# Minibinder variants against a DUF3024 domain-containing protein

Target, a DUF3024 domain-containing protein from Actinomadura: MGQTSLIRYRVRRAVQHRYLEWRALRNRDIVMAHLDALVPPLERRGWRCVKTYEPDVVPVRVPLLRIYGADIAMTLCVLAVPYGLWSYYEAARGRDAWFCPCGDAEWAAETVDEFLRERSSTR

Starting binder and first template: SRSYQRRKRYFLKQGRRALKKKIRRYGRRNGISPELVRAMLDRADEIYDDALGNPDITVEDVYDQVLDMAEDFNILPLFFQ

The predicted pose of the binder on its target:
């Protein structure tokens, strides 16, 4: 009983993520603007940013922002959320994860900075 | 984690306002009865109150619940534009 519900839940999640990626690809200008806006406040806080927006000769993927420190890194993308809003997602191997809303790049950069420094300092 | 819950809380407050604004605008533009609009607003508040009170509910779960609400009220097109 629970196994059937888990399978249905996983299928629904996969379909929803495909749809969110499709919306991001249809709105690349908005997506890239949100990622671009995050770069100056991150750089001011000492993080190095690398933009990977354009697809290679391989299948198209959503734009990525790679954020690097001394011994830690993070990759973000932007996906749609309900009612016309956008959020930063952590692009990790095997899945994407919601991180924080777009719209206030300074707040988002502060949030990324706190997250990365906390993870780095616990090593 | 504490960082996730803080980010989730910020998102939920912003998202509730945005969703309720869209519902009210939709009701005005399409002549939806005040009773039905109230029911949609109450369902939205229920979803967001539950998420704020339960740390196990993720942002993705809220998205699923909002889409379920949209199906229940036959307003899915509002969320795909």
């Amino acid at each position: 009983m629970g196994q059937t519900s888990l399978i249905r839940y996983r299928v629904r999640r996969a379909v929803q993520h495909r749809y969110l990626e499709w919306r991001a690809l249809r709105n690349r200008d908005i997506v890239m603007a949100h990622l671009d806006a995050l770069v100056p406040p991150l750089e001011r806080r000492g993080w190095r940013c690398v933009k990977t927006y354009e697809p290679d000769v391989v299948p198209v993927r959503v734009p990525l922002l790679r954020i690097y420190g001394a011994d830690i890194a993070m990759t973000l993308c932007v996906l749609a959320v309900p009612y016309g809003l956008w959020s930063y997602y952590e692009a990790a191997r095997g899945r994407d994860a919601w991180f924080c809303p777009c719209g206030d790049a300074e707040w988002a950069a502060e949030t990324v900075d706190e997250f990365l420094r906390e993870r780095s300092s616990t090593r | 984690s504490r960082s996730y819950q803080r980010r989730k809380r910020y998102f939920l407050k912003q998202g509730r306002r945005a969703l309720k604004k869209k519902i009210r605008r939709y009701g005005r533009r399409n002549g939806i009865s005040p009773e039905l609009v109230r029911a949609m607003l109450d369902r939205a508040d229920e979803i967001y109150d539950d998420a704020l009170g339960n740390p196990d509910i993720t942002v993705e779960d809220v998205y699923d619940q909002v889409l379920d609400m949209a199906e229940d009220f036959n307003i899915l097109p509002l969320f795909f534009q």

Every structure and binding effect described here is computed rather than measured.

## 1. p.Ser3Ala

The p.Ser3Ala variant is predicted to bind worse and is dropped. Ser3, in binder helix 1, only grazes target Phe115. The alanine variant cannot be placed reliably on the target, so the cost of removing the hydroxyl is unexplained.

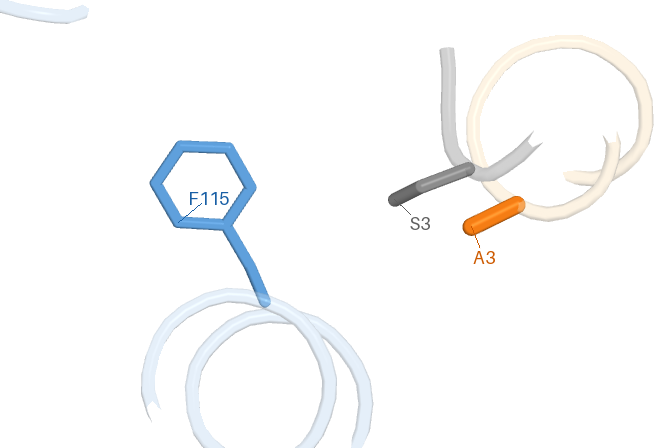
p.Ser3Ala near target Phe115, with the old side chain gray, the new one orange and the target blue. Throughout, dashed lines are the polar contacts of just the one model drawn; the description keeps to bonds found in a majority of the models.

## 2. p.Asp64Lys/p.Val66Ile

Should p.Asp64Lys/p.Val66Ile be adopted, the target is expected to be held more weakly, so the template stands. In binder helix 3, Asp64 hydrogen-bonds to target Gln16 and Val66 rests against target Tyr83. The variant yields no dependable complex. Lysine may be repelled by target Arg12 and Arg13, but neither mutation is tested alone.

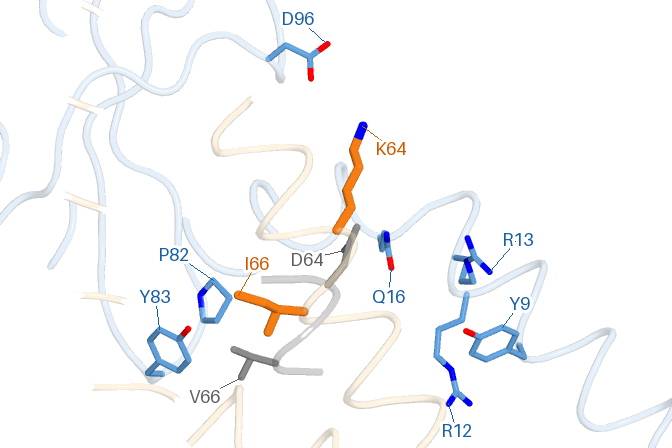
p.Asp64Lys/p.Val66Ile with target residues including Arg12, Arg13, Gln16 and Tyr83.

## 3. p.Ala18Gln/p.Phe79Leu

With p.Ala18Gln/p.Phe79Leu, predicted affinity is about maintained, and the template stays. Binder Gln18 lies against target Tyr83 and Leu85, as alanine does. In binder helix 4, Leu79 preserves the packing against target Tyr83 and adds a hydrogen bond between their backbones, without evident benefit.

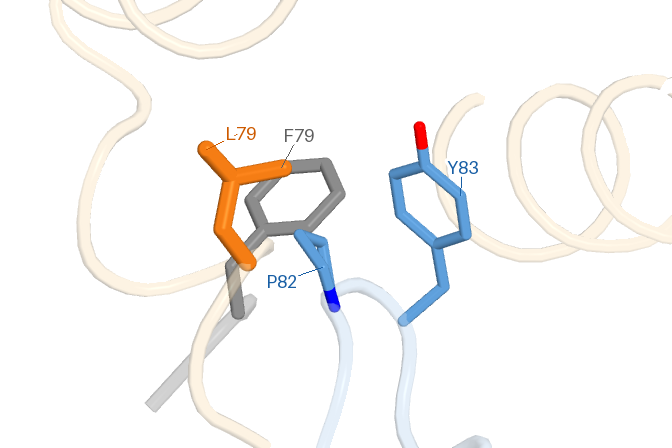
p.Phe79Leu beside target Pro82 and Tyr83.

## 4. p.Arg7Phe

For p.Arg7Phe, modelling gives greatly impaired binding, and the mutation is discarded. Binder Arg7 lies across target Trp98, Phe99, Cys100 and Thr111 and hydrogen-bonds to the Phe99 backbone. With phenylalanine, no reliable binding arrangement emerges. The site probably needs arginine's flexible stem and hydrogen-bonding tip, which a rigid nonpolar ring lacks.

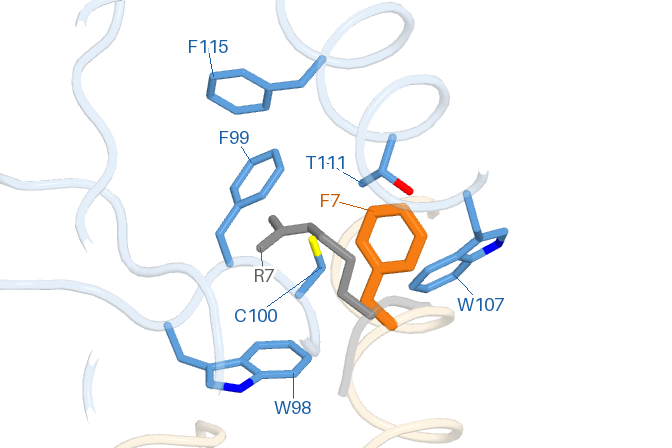
p.Arg7Phe among target residues including Trp98, Phe99, Cys100 and Thr111.

## 5. p.Tyr10Arg

The p.Tyr10Arg variant is predicted to bind better and becomes the template. Tyr10, in binder helix 1, sits against target Pro101 and Trp107. Arginine keeps both contacts and adds a salt bridge to target Asp104. Its stem apparently substitutes for the ring, while its charged tip reaches the acid beside this nonpolar patch.

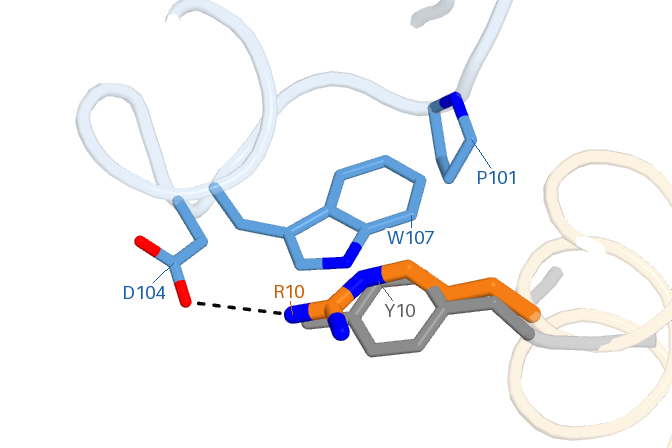
p.Tyr10Arg with target Pro101, Asp104 and Trp107.

## 6. p.Glu71Asp

Should p.Glu71Asp be adopted, the target is expected to be held about as tightly, and the template is unchanged. Glu71, in binder helix 3, forms a salt bridge with target Arg12, whereas the shorter aspartate makes no lasting contact. This suggests that the bridge contributes little.

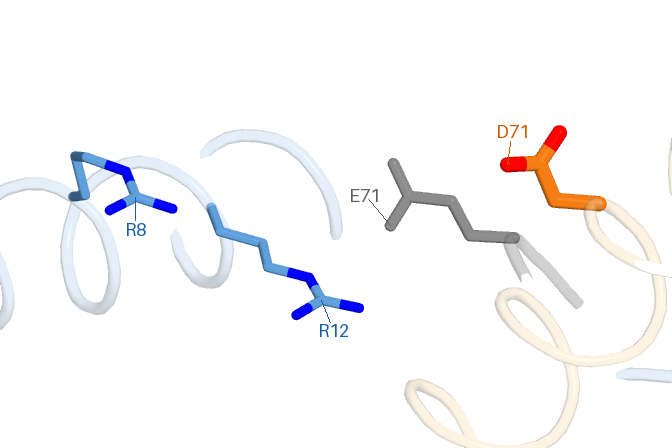
p.Glu71Asp near target Arg8 and Arg12.

## 7. p.Arg10Ile

With p.Arg10Ile, predicted affinity worsens, so binder Arg10 stays. Isoleucine still meets target Trp107 but loses the packing against Pro101 and the salt bridge to Asp104. A short, branched, uncharged side chain seems unable to span this site.

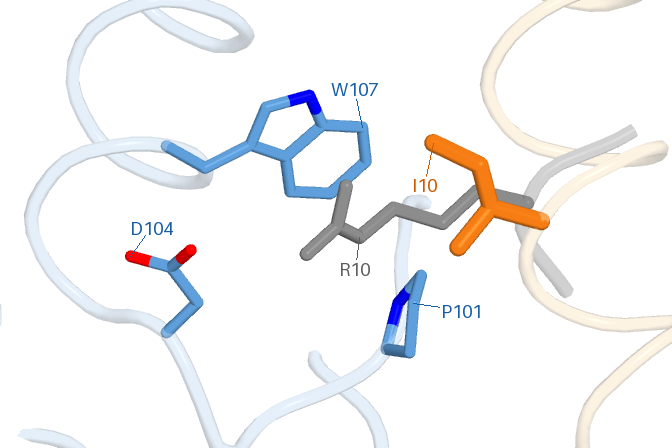
p.Arg10Ile with target Pro101, Asp104 and Trp107.

## 8. p.Gln81Met

For p.Gln81Met, modelling gives essentially unaltered binding, and glutamine is retained. The binder's terminal residue exchanges a glancing contact with target Tyr19 for one with target Arg23. Methionine presumably buries too little surface there to profit from being hydrophobic.

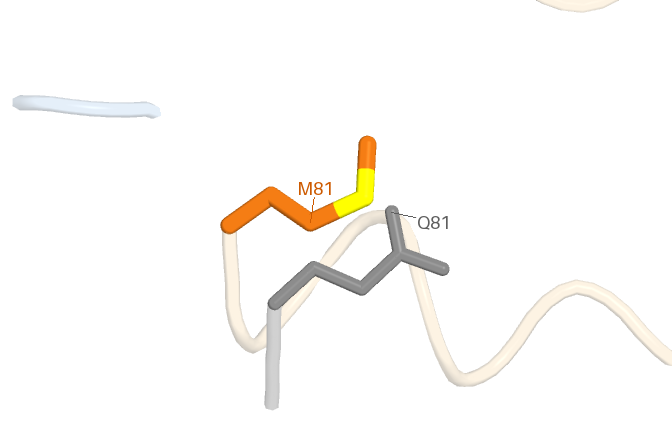
p.Gln81Met, with no target residue near enough to draw.

## 9. p.Glu71Gln

The p.Glu71Gln variant shows no clear predicted gain or loss and is set aside. Glutamine preserves the length of binder Glu71 but removes its charge, and no persistent contact replaces the salt bridge to target Arg12. As with aspartate, the bridge appears dispensable, perhaps because binder Asp68 also pairs with that arginine.

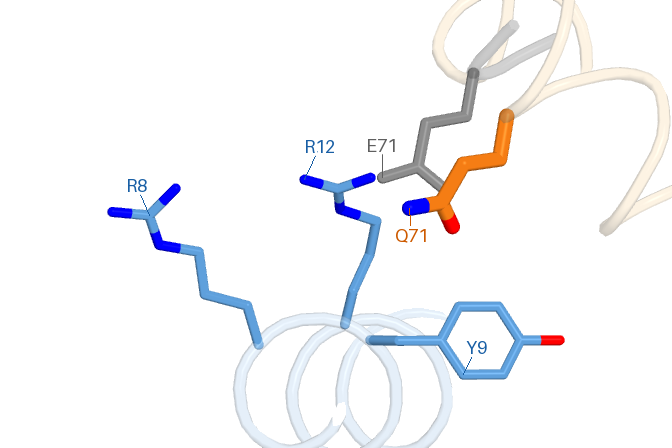
p.Glu71Gln near target Arg8, Tyr9 and Arg12.

## 10. p.Tyr63Glu

With p.Tyr63Glu, the target is expected to be held more tightly, and the mutation joins the template. Tyr63, in binder helix 3, contacts target Leu20 and Pro82, while glutamate lies along target Val81 and Pro82. No salt bridge appears, so the gain may reflect fit more than charge, although the contacts do not settle this.

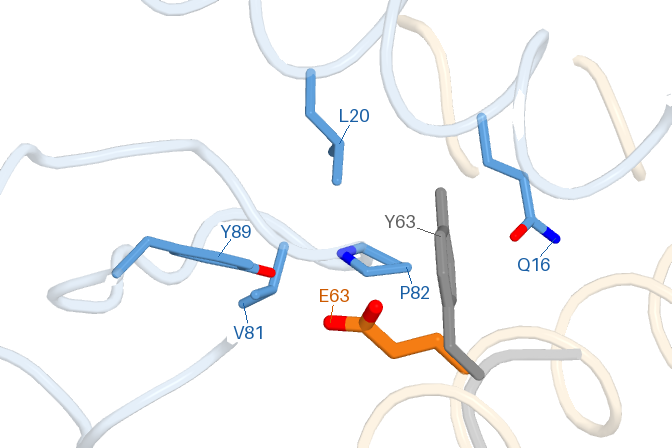
p.Tyr63Glu among target residues including Leu20, Val81 and Pro82.

## 11. p.Phe79Leu

With p.Phe79Leu alone, predicted affinity is roughly maintained, and phenylalanine stays. Binder Phe79 presses against target Pro82 and Tyr83, which the smaller leucine only brushes. Close aromatic packing from this position seems unnecessary.

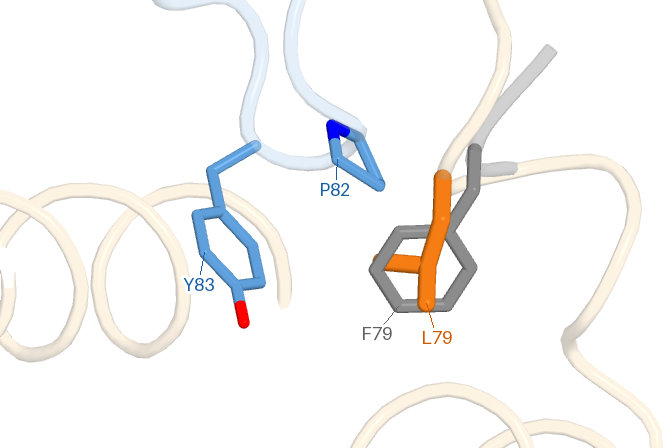
p.Phe79Leu beside target Pro82 and Tyr83.

## 12. p.Glu63Phe/p.Phe79Leu

For p.Glu63Phe/p.Phe79Leu, modelled binding is about unaltered, and neither mutation is kept. Binder Phe63 retains the contacts with target Val81 and Pro82 and also reaches Trp98. Binder Leu79 loses target Pro82 but stays against Tyr83, adding a backbone hydrogen bond. Elsewhere, binder Phe11 gains target Pro101.

Since p.Phe79Leu alone is neutral, phenylalanine appears to serve about as well as glutamate at position 63. Tyrosine's drawback may therefore be its hydroxyl or extra length rather than its ring.

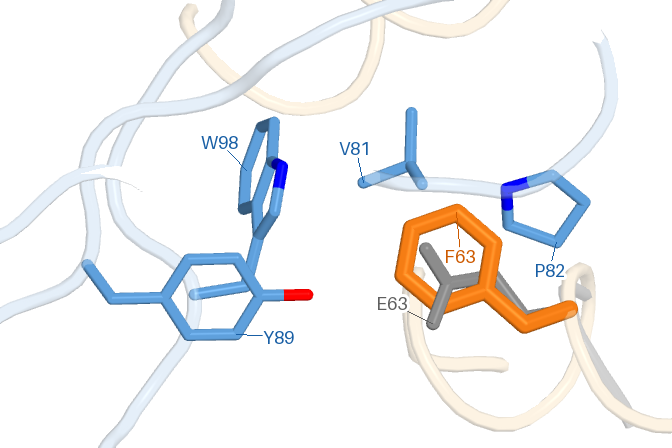
p.Glu63Phe with target Val81, Pro82, Tyr89 and Trp98.

## 13. p.Phe11His/p.Gly15Leu

The p.Phe11His/p.Gly15Leu variant is predicted to bind better and becomes the template. In binder helix 1, His11 keeps phenylalanine's contacts with target Val81 and Trp98. Binder Gly15 scarcely reaches target Tyr83 and Leu85, whereas leucine settles against Pro82 and Tyr83.

Other contacts shift too. Binder Glu60 gains a salt bridge to target Arg13, Glu63 a hydrogen bond to target Tyr83, and Asp64 a backbone hydrogen bond with target Arg12. Binder Lys22 loses its packing and Tyr48 its hydrogen bond with target Tyr83, while binder Val59 leaves target Trp98. Leucine plausibly fills a gap and steadies the helix, but neither mutation can be credited separately.

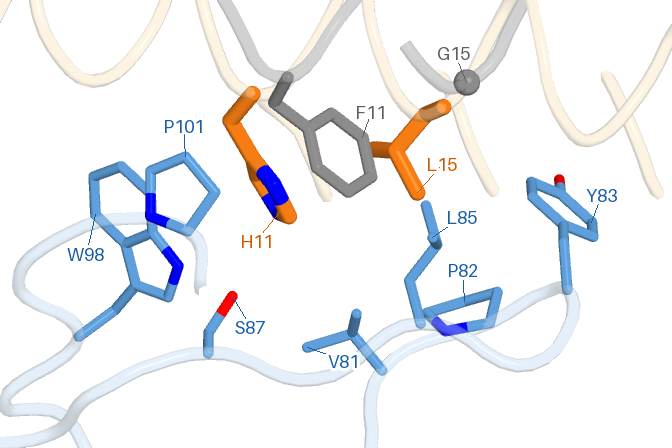
p.Phe11His/p.Gly15Leu with target residues including Val81, Pro82, Tyr83 and Trp98.

## 14. p.Tyr48Trp

Should p.Tyr48Trp be adopted, the target is expected to be held far more weakly, so tyrosine stays. Tyr48, in binder helix 2, now only skims target Tyr83, and tryptophan makes no stable target contact.

Binder Leu15, Ala18 and Glu63 lose interactions with target Pro82, Leu85 and Tyr83, respectively. Packing gained by binder Lys22, Val59 and Asp64 does not compensate. The larger ring may displace the binder's helices and disturb the interface indirectly.

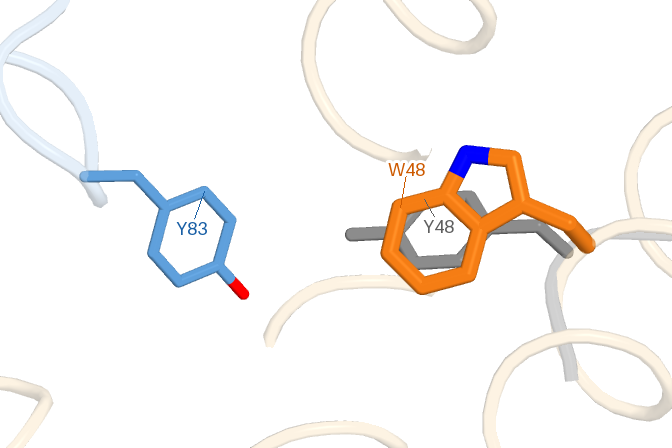
p.Tyr48Trp near target Tyr83.

## 15. p.Ala18Leu

With p.Ala18Leu, predicted affinity worsens, and alanine is retained. Both side chains contact target Tyr83 and Leu85, but binder Leu15 loses target Pro82 and binder Glu60 loses its bridge to target Arg13. Binder Gln14 shifts from target Pro101 to Leu85, while binder His11 and Lys22 gain packing.

Size alone is an unlikely cause, since glutamine is tolerated in trial 3, alongside p.Phe79Leu and with Gly15 present. A branched side chain may crowd the site once Leu15 sits a helical turn away.

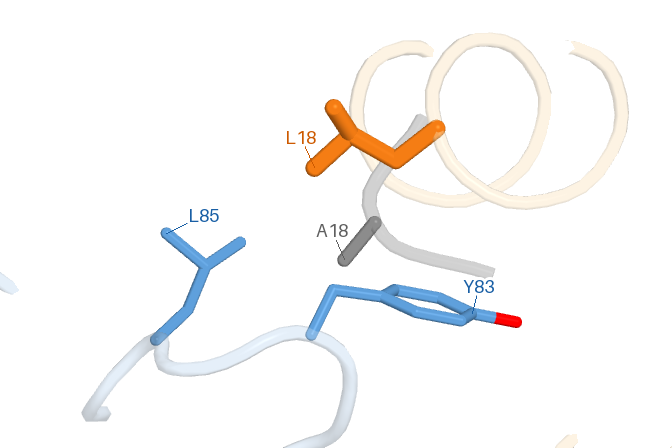
p.Ala18Leu beside target Tyr83 and Leu85.

## 16. p.Leu67Phe

For p.Leu67Phe, modelling gives much the same binding, and the template stands. Binder Leu67 rests against target Arg12, and phenylalanine also reaches Gln16. Binder Phe80 meanwhile loses target Gln16, binder Glu63 loses its hydrogen bond to target Tyr83, and binder Lys22 and Asp64 gain packing. These changes may simply cancel.

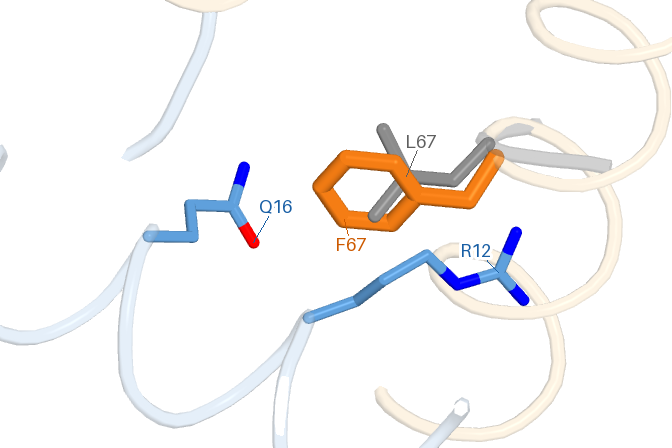
p.Leu67Phe with target Arg12 and Gln16.

## 17. p.Asp72Glu/p.Gln81Asp

The p.Asp72Glu/p.Gln81Asp variant brings no clear predicted gain or loss and is not kept. Neither acid at binder position 72 engages the target steadily. Binder residue 81 keeps its backbone hydrogen bond with target Tyr19, an interaction that apparently tolerates either side chain.

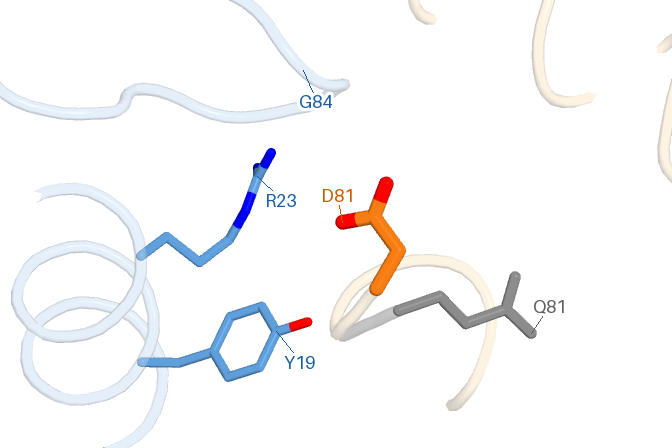
p.Gln81Asp near target Tyr19, Arg23 and Gly84.

## 18. p.Phe80Leu

Should p.Phe80Leu be adopted, the target is expected to be held far more weakly, so phenylalanine stays. Phe80, in binder helix 4, covers Val15, Gln16 and Tyr19 on a target helix. Leucine makes only a backbone hydrogen bond with Tyr19.

Binder His11 gains target Pro101, but binder Leu15, Glu60 and Glu63 lose interactions with target Pro82, Arg13 and Tyr83, respectively. The broad ring probably anchors this end of the binder and helps position the rest.

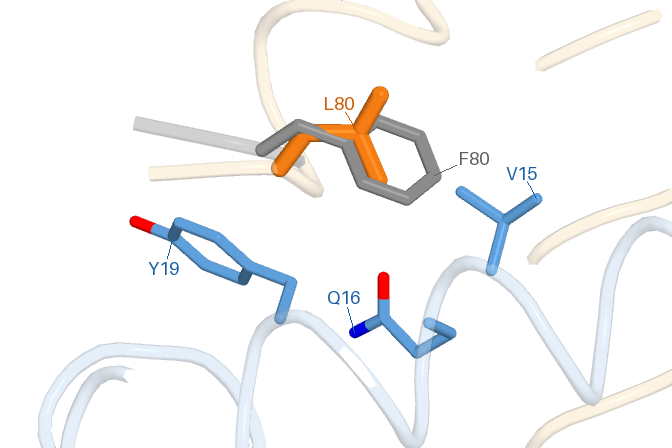
p.Phe80Leu with target Val15, Gln16 and Tyr19.

## What the target favors

The best design carries p.Tyr10Arg/p.Phe11His/p.Gly15Leu/p.Tyr63Glu. It has a confidently modelled interface and is predicted to bind far better than the start.

Final binder: SRSYQRRKRRHLKQLRRALKKKIRRYGRRNGISPELVRAMLDRADEIYDDALGNPDITVEDVEDQVLDMAEDFNILPLFFQ

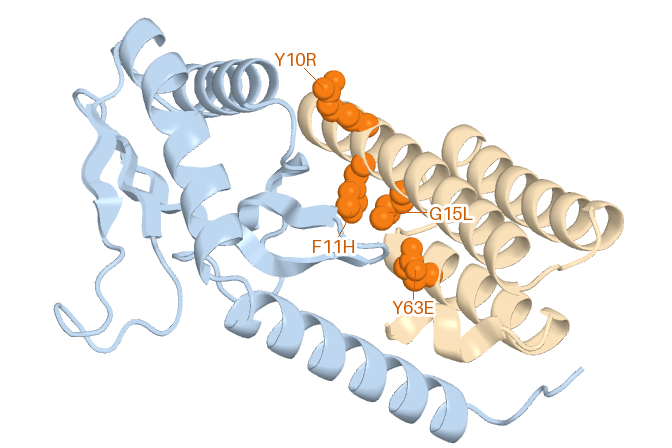
The final complex, with the target pale blue, the binder pale orange and side chains that differ from the start as orange spheres.

The predictions favor arginine at binder positions 7 and 10, combining packing with a polar bond to the target's Phe99 backbone and Asp104, respectively. They also favor phenylalanine at binder position 80, against target Val15, Gln16 and Tyr19. Around target Val81 to Tyr83, they prefer binder His11 and Leu15 as a pair, a small Ala18, and glutamate or apparently phenylalanine over tyrosine at position 63.

Acids on binder helix 3 complement target Arg8, Arg12 and Arg13, although Glu71 is replaceable. Binder positions 67, 72, 79 and 81 also tolerate the substitutions tried.

The largest predicted penalties come from phenylalanine at binder position 7, tryptophan at 48 and leucine at 80. The predictions also advise against alanine at 3, isoleucine at 10, leucine at 18, and lysine at 64 combined with isoleucine at 66.